Q: The target is the signal recognition particle 9 kDa protein, with this sequence: MPYYQTWEEFARAAEKLYLTDPMKVRVVLKYRHCDGNLCVKVTDNAACLQYKTDQAQDVKKIEKLHGKLMRLMVSKETHSGSMEMD

The starting binder is: DELELDDDDELVIEIDLSKVGNVYFFSFRIIRDPKMNALKKDSSLFKAVLKLEKAAIREAKDVAKELKRQAGGGGGSVSLSEIEVSQ

Backbone model:
């Protein structure tokens, strides 16, 4: 599976995948200290989206996306009509 | 499997949420190589990863509580996997 080249493309795709079937989304994070990389995967068992980074600022972005997705899972999303969702 | 630790992986975090009918299946797992505790915390990346780990644990607990609240209010049920932290 190829990795996304930019954070912005990955984040957009991950949120779109969530909107397709929010109750099927799985998130996996893997840290390799020897390589100095954090890999994030978001999947619904059909699509598999991956992003890898060695930058601390990207890890902070991953943290925010992770929290956003988890909170969206428990919200009444059907009434969240923000431009970012649509 | 992507969740197995090998010599190259020091930390794996997995989050899985699904719903079948009125039953939620929430799983939050962290698998952490104990040698990670001995690593020097002088890398900005590593420090950010440790913060991510702590935040992920807190968010998972909040999600589990919210799912139980929603299920109780609707007469449904929640099947929750334990939050697993191996140190």
């Amino acid at each position: 599976m190829p990795y996304y080249q930019t954070w912005e493309e990955f984040a957009r795709a991950a949120e779109k995948l969530y909107l397709t079937d929010p109750m099927k989304v799985r998130v996996v994070l893997k840290y390799r200290h020897c390589d100095g990389n954090l890999c994030v995967k978001v999947t619904d068992n059909a699509a598999c989206l991956q992003y890898k980074t060695d930058q601390a600022q990207d890890v902070k972005k991953i943290e925010k996306l992770h929290g956003k997705l988890m909170r969206l899972m428990v919200s009444k999303e059907t009434h969240s009509g923000s431009m970012e969702m649509d | 499997d992507e969740l197995e630790l090998d010599d190259d992986d020091e930390l794996v975090i997995e989050i899985d949420l699904s719903k079948v009918g009125n039953v939620y299946f929430f799983s939050f797992r962290i698998i952490r190589d104990p040698k990670m505790n001995a690593l020097k915390k002088d890398s900005s990346l590593f420090k950010a990863v440790l913060k991510l780990e702590k935040a992920a644990i807190r968010e998972a607990k909040d999600v589990a509580k919210e799912l139980k609240r929603q299920a109780g209010g609707g007469g449904g049920s929640v099947s929750l996997s334990e939050i697993e932290v191996s140190q």

A: The structures and binding effects here, however plausible, are computed rather than measured.

Q: Does changing the binder's valine 49 to tryptophan and lysine 51 to arginine reduce predicted affinity?

A: Yes, it seems to decrease, so the starting design remains the parent. In the binder's second helix, Val49 rests on target Tyr31 and Val59. Tryptophan keeps Tyr31 but trades Val59 for Leu29 and Leu38, while position 51 hardly engages either way. The ring may be too bulky, but neither change is tested alone.

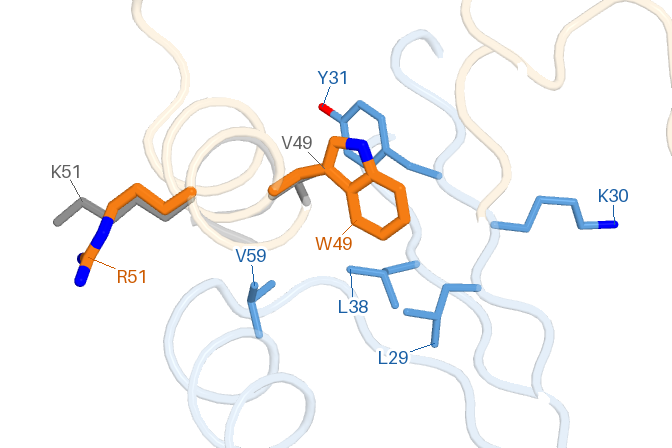
Valine 49 to tryptophan and lysine 51 to arginine near target Leu29, Tyr31 and Val59, with old side chains gray, new ones orange and target residues blue. In every panel, a dashed line is a polar contact in that particular model; the description keeps to bonds found in a majority of the models.

Q: Is predicted binding worse or better with aspartate 16 to lysine?

A: Better, and this candidate becomes the parent. Both side chains lie against target Arg26 from the binder's first strand, so charge pairing doesn't explain it. New contacts of binder Ile15 and Phe26 with target Met73 may help.

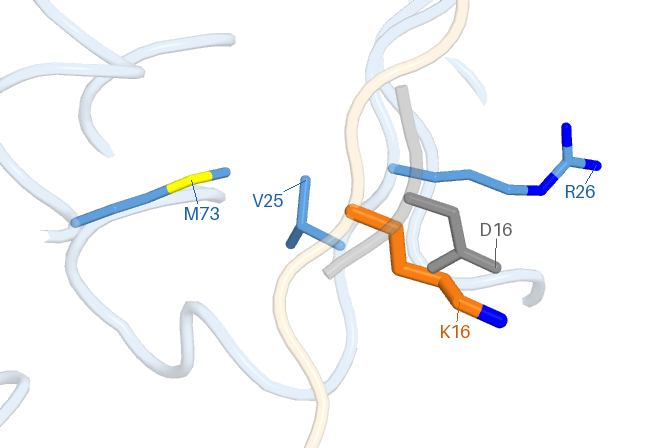
Aspartate 16 to lysine beside target Arg26.

Q: Is the isoleucine 13 to phenylalanine variant predicted to bind more strongly?

A: No, it appears to bind more weakly. Either residue packs on target Leu29 and pairs with its backbone, but the binder's second helix loses contacts with target Val59, Ile62 and Glu63. The larger ring perhaps nudges that helix away.

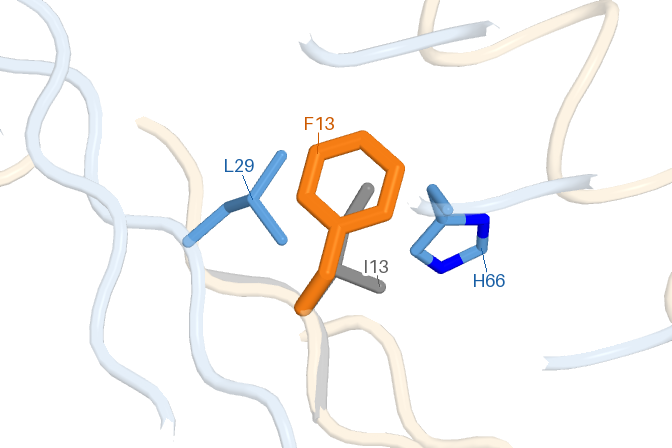
Isoleucine 13 to phenylalanine near target Leu29 and His66.

Q: Do leucine 11 to valine and leucine 45 to isoleucine reduce predicted affinity?

A: Yes, it seems to fall. Strand position 11 keeps its backbone bond to target Tyr31, and helix position 45 adds target Gln55 and Val59 to its contacts. However, binder Leu52 loses target Leu29 and Ile62, suggesting that packing suffers elsewhere.

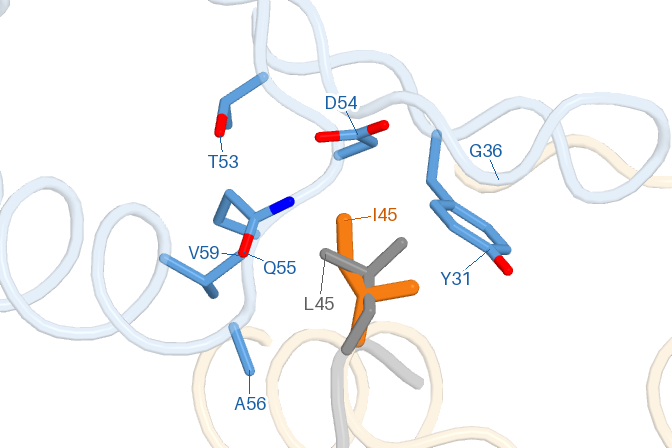
Leucine 45 to isoleucine among target Tyr31, Asp54, Gln55 and Val59.

Q: Is modelled binding worse or better with aspartate 8 to proline and phenylalanine 46 to glutamine?

A: Worse. Proline gives up the binder loop's salt bridge to target Arg32 and its contact with Cys34. Glutamine only grazes target Tyr31 and His33, the rings that Phe46 packs against. Either loss could be responsible.

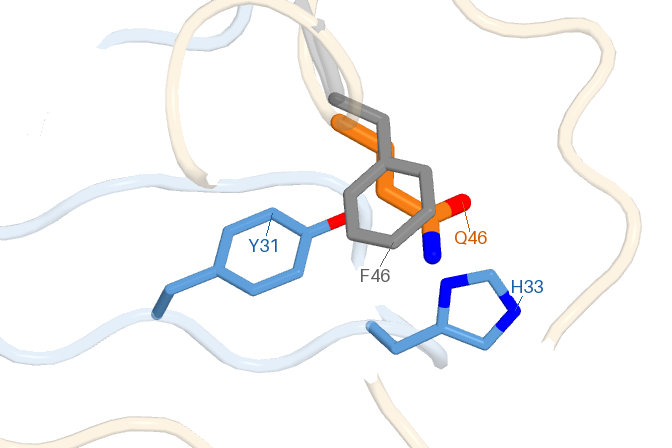
Phenylalanine 46 to glutamine beside target Tyr31 and His33.

Q: Is leucine 11 to valine alone predicted to strengthen binding?

A: No, it appears to weaken it. The backbone bond to target Tyr31 survives, but binder Ala48, Val49 and Leu52 each lose a hydrophobic contact. Leucine may support that helix, and its loss could also explain the earlier pair's result.

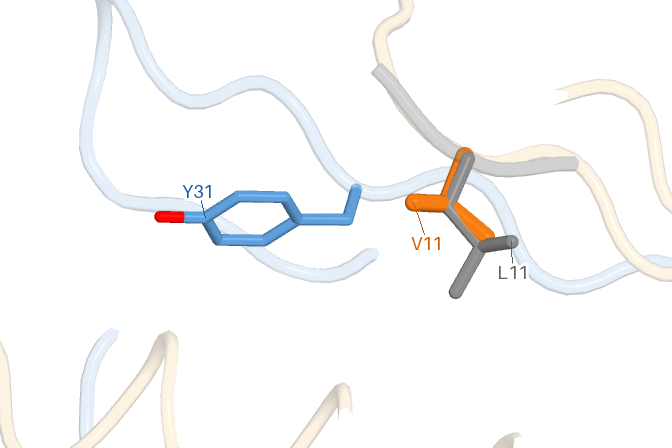
Leucine 11 to valine beside target Tyr31.

Q: Do methionine 36 to isoleucine and alanine 60 to valine lower predicted affinity?

A: Yes, it seems to drop sharply. These helical positions only brush target Tyr31 and Met70 respectively, and isoleucine loses even that. Binder Ile15 and Phe26 also lose target Met73. Beta-branched side chains may disturb the binder's helices, though the direct contacts explain little.

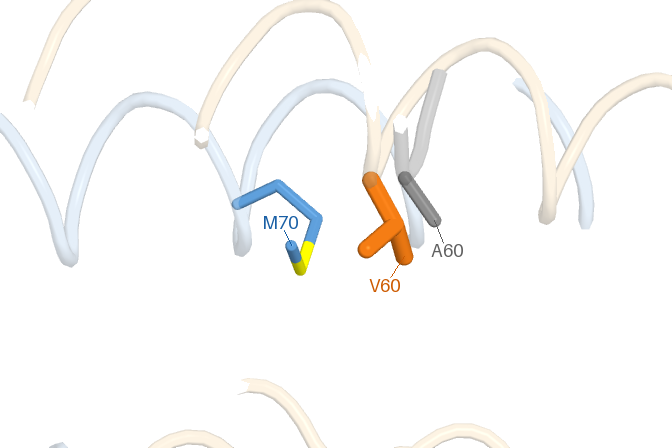
Alanine 60 to valine near target Met70.

Q: Is predicted binding worse or better with isoleucine 15 to threonine and serine 18 to methionine?

A: Better, and both enter the parent. Threonine gives up packing on target Val27 but keeps the backbone bond to it, still touches Met70 and Met73, and adds a hydrogen bond to His66. Position 18 barely reaches target Met23 either way. The new bond is a plausible cause, though not isolated.

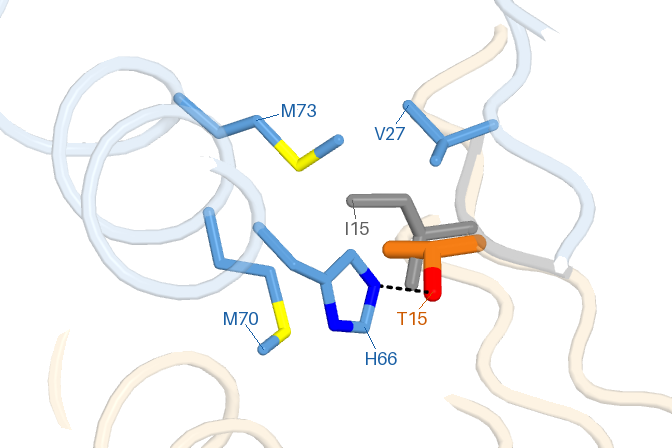
Isoleucine 15 to threonine among target Val27, His66, Met70 and Met73.

Q: Is a candidate with leucine 52 to arginine and glutamate 59 to asparagine predicted to bind more strongly?

A: No, it appears to bind far more weakly. Arg52 gains a salt bridge to target Glu63 but abandons Leu29 and Ile62. Asn59 loses the bridge to target Arg71 and scarcely meets Met70. A charge beside hydrophobic residues and a shorter reach at 59 could both be costly.

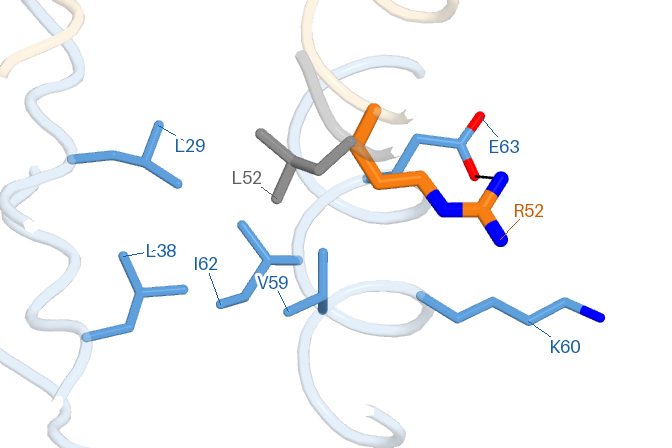
Leucine 52 to arginine near target Leu29, Val59, Ile62 and Glu63.

Q: Do aspartate 9 to glutamate and glutamate 59 to arginine reduce predicted affinity?

A: No, it seems to increase, and both carry forward. The longer Glu9 packs on target Lys30, which aspartate barely reaches. Arg59 lies along target Gly67 and Met70, although it replaces a salt bridge to Arg71 with a like charge nearby. That bridge therefore looks dispensable.

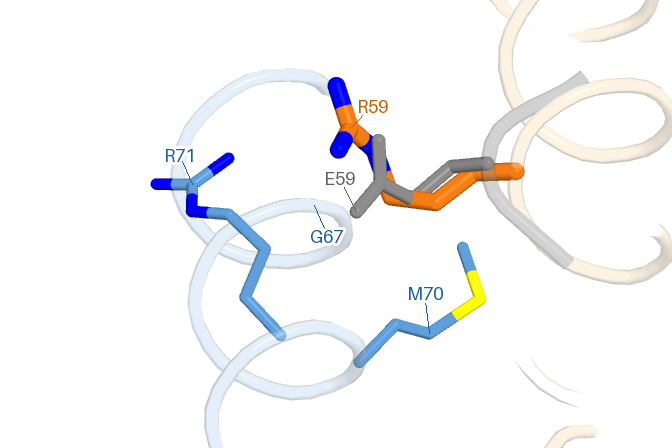
Glutamate 59 to arginine near target Gly67, Met70 and Arg71.

Q: Is modelled binding worse or better with alanine 55 to arginine and serine 79 to arginine?

A: Neither; it is about the same, so the parent stays. Arg55 adds a salt bridge to target Glu63, which alanine only touches, and Arg79 grazes target Thr78. Binder Leu52 and Arg59 each lose a contact, possibly cancelling any gain.

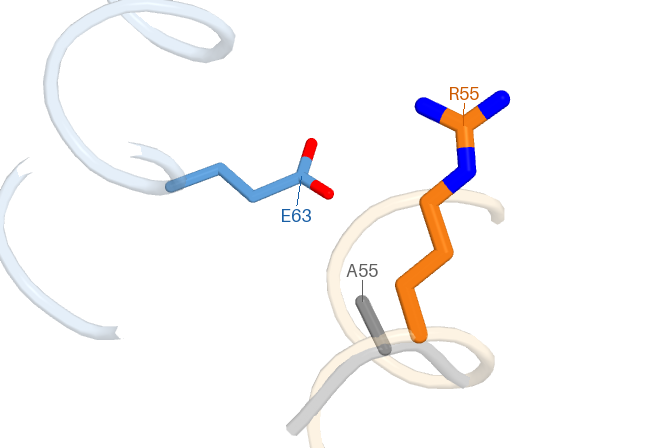
Alanine 55 to arginine beside target Glu63.

Q: Are phenylalanine 46 to glycine and glutamine 70 to valine predicted to strengthen binding?

A: No, it appears much weaker. Glycine removes the ring packed on target Tyr31 and His33, and may loosen the helix. Valine touches target Thr78 but cannot make glutamine's hydrogen bonds to His79 and the Val74 backbone.

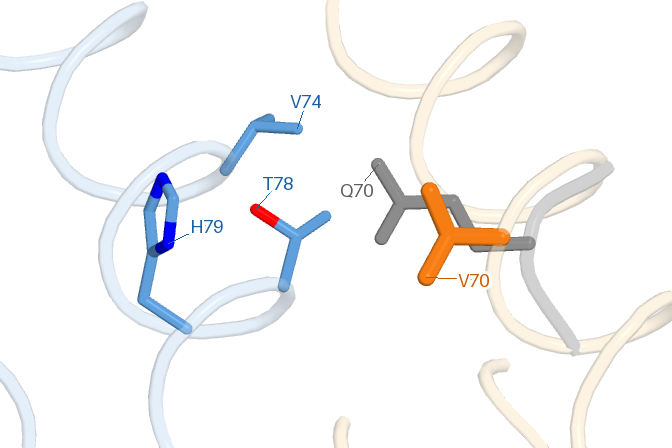
Glutamine 70 to valine near target Val74, Thr78 and His79.

Q: Does glutamine 70 to isoleucine reduce predicted affinity?

A: Yes, it seems to decrease. Like valine, isoleucine exchanges both hydrogen bonds for packing on target Thr78. Since this change comes alone, it suggests that the site prefers a polar partner.

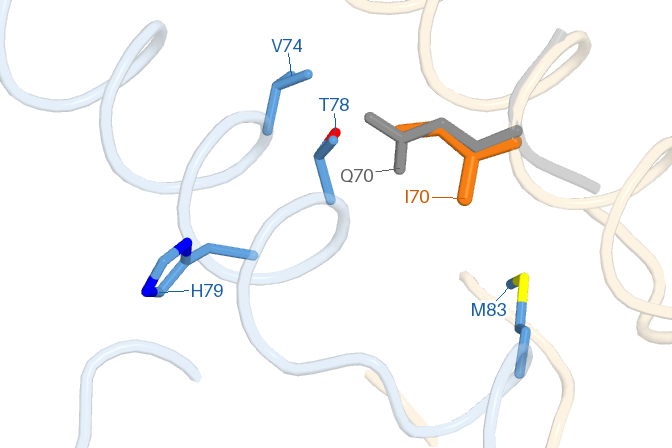
Glutamine 70 to isoleucine near target Val74, Thr78 and His79.

Q: Is predicted binding worse or better on returning glutamate 9 to aspartate?

A: Worse. Aspartate forms a salt bridge with target Arg32 but stops packing on Lys30. The longer side chain seems more useful in this loop, and probably contributed to the earlier gain.

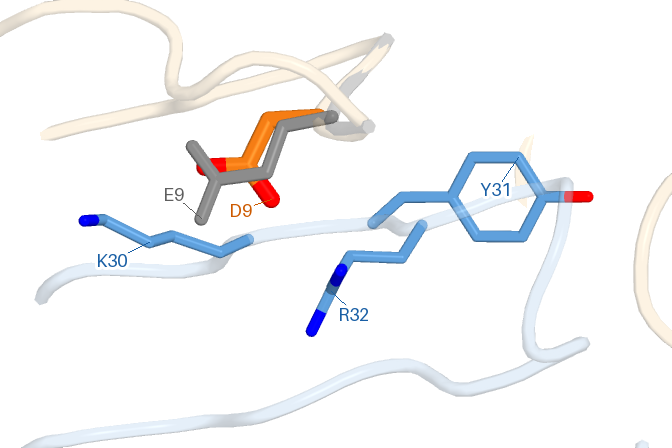
Glutamate 9 to aspartate near target Lys30 and Arg32.

Q: Is a candidate with leucine 17 to glutamine and valine 63 to proline predicted to bind more strongly?

A: No, it appears far weaker. Gln17 leaves target Met23 and hydrogen-bonds to the backbone of Pro22 and Val25. Pro63 loses valine's packing on target Met70 and Val74, and probably distorts the helix. The binder shifts position, and its Thr15 loses the bond to target His66.

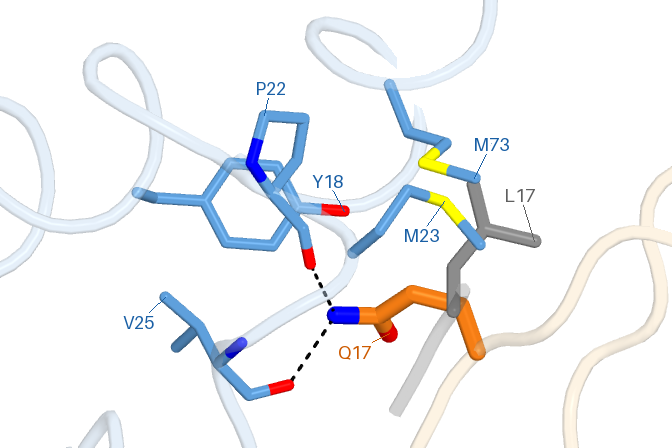
Leucine 17 to glutamine near target Pro22, Met23, Val25 and Met73.

Q: Does arginine 59 to aspartate lower predicted affinity?

A: Yes, it seems to fall. Aspartate keeps target Met70 but loses Gly67, and forms no salt bridge with Arg71 despite the opposite charge. Together with the asparagine candidate, this suggests that length matters more than charge here.

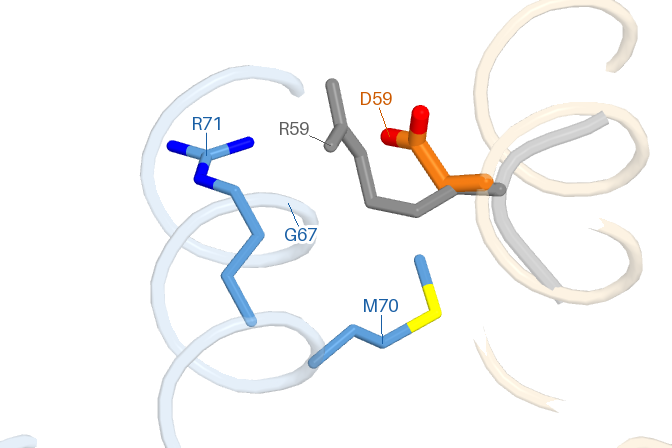
Arginine 59 to aspartate near target Gly67, Met70 and Arg71.

Q: Is modelled binding worse or better with glutamate 2 to proline?

A: Neither; it is essentially unchanged, and the parent stays. By this stage the position, in the binder's opening loop, has no lasting target contact with either residue.

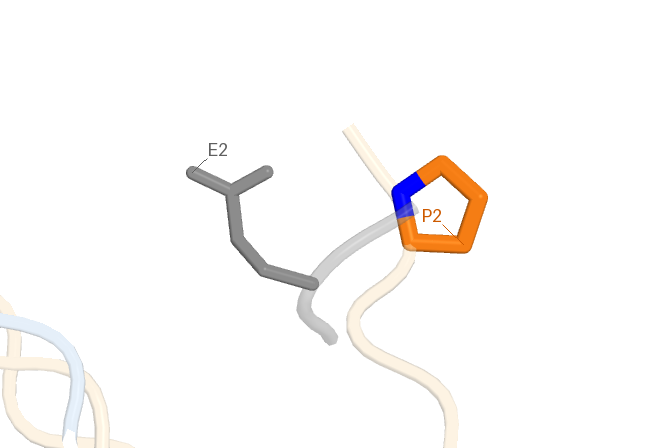
Glutamate 2 to proline, with the old binder overlaid on the new pose and no target residue close enough to draw.

Q: Is the leucine 52 to threonine variant predicted to bind more strongly?

A: No, it appears comparable, so leucine stays. Threonine gives up target Leu29, Val59 and Ile62 but hydrogen-bonds to Glu63, which may compensate. Lost leucine packing alone is thus unlikely to explain the steep drop in the Arg52 candidate.

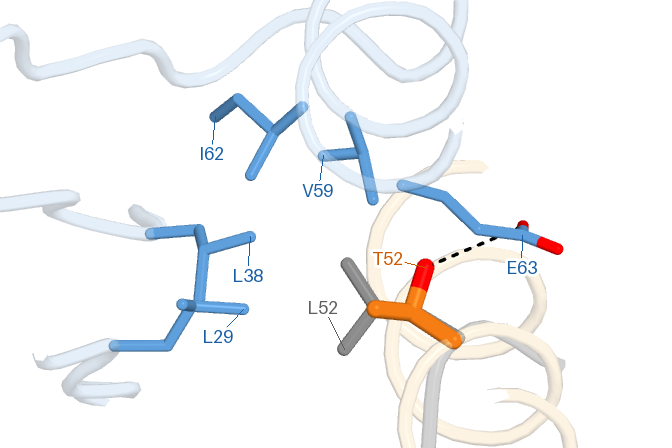
Leucine 52 to threonine near target Leu29, Val59, Ile62 and Glu63.

Q: Does lysine 19 to glutamate reduce predicted affinity?

A: No, it seems steady, and the parent is kept. Both residues rest on target Met23 from the binder's first strand, and that uncharged partner apparently accepts either charge.

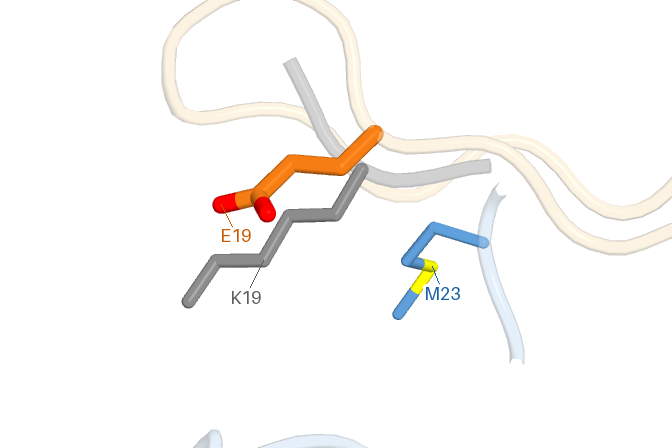
Lysine 19 to glutamate beside target Met23.

Q: Which candidate is best overall?

A: The one combining aspartate 9 to glutamate, isoleucine 15 to threonine, aspartate 16 to lysine, serine 18 to methionine and glutamate 59 to arginine. It is predicted to bind far better than the starting design, with a confidently modelled interface.

Its sequence is: DELELDDDEELVIETKLMKVGNVYFFSFRIIRDPKMNALKKDSSLFKAVLKLEKAAIRRAKDVAKELKRQAGGGGGSVSLSEIEVSQ

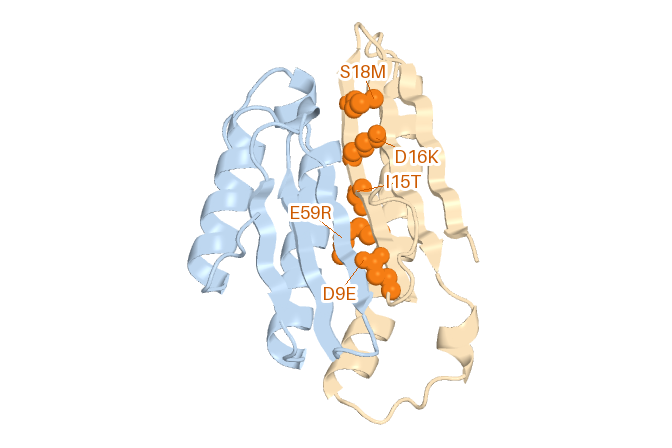
The final complex, with the target pale blue, the binder pale orange and side chains that differ from the start as orange spheres.

Q: What does this target want from a binder?

A: The predictions favor a strand whose positions 10, 11, 13 and 15 pair with the backbone of target Tyr31, Leu29 and Val27. They prefer leucine at 11 and isoleucine at 13, with Glu9 reaching target Lys30, Thr15 bonding to His66, and Lys16 beside Arg26. Binder Leu17 covers target Met23 and Met73.

Along the binder's second helix, they favor an aromatic ring at 46 against target Tyr31 and His33, and modest hydrophobic residues at 45, 49 and 63, though that evidence comes from paired changes. Position 52 accepts leucine or threonine, 59 suits a long side chain over target Gly67 and Met70, and 70 suits a hydrogen-bonding glutamine.

They disfavor extra bulk at 13, short side chains at 59 and hydrophobic replacements at 70. Paired changes also warn against glycine, proline or newly added beta-branching in the helices. An extra salt bridge is no guarantee of better predicted binding, especially when it costs packing.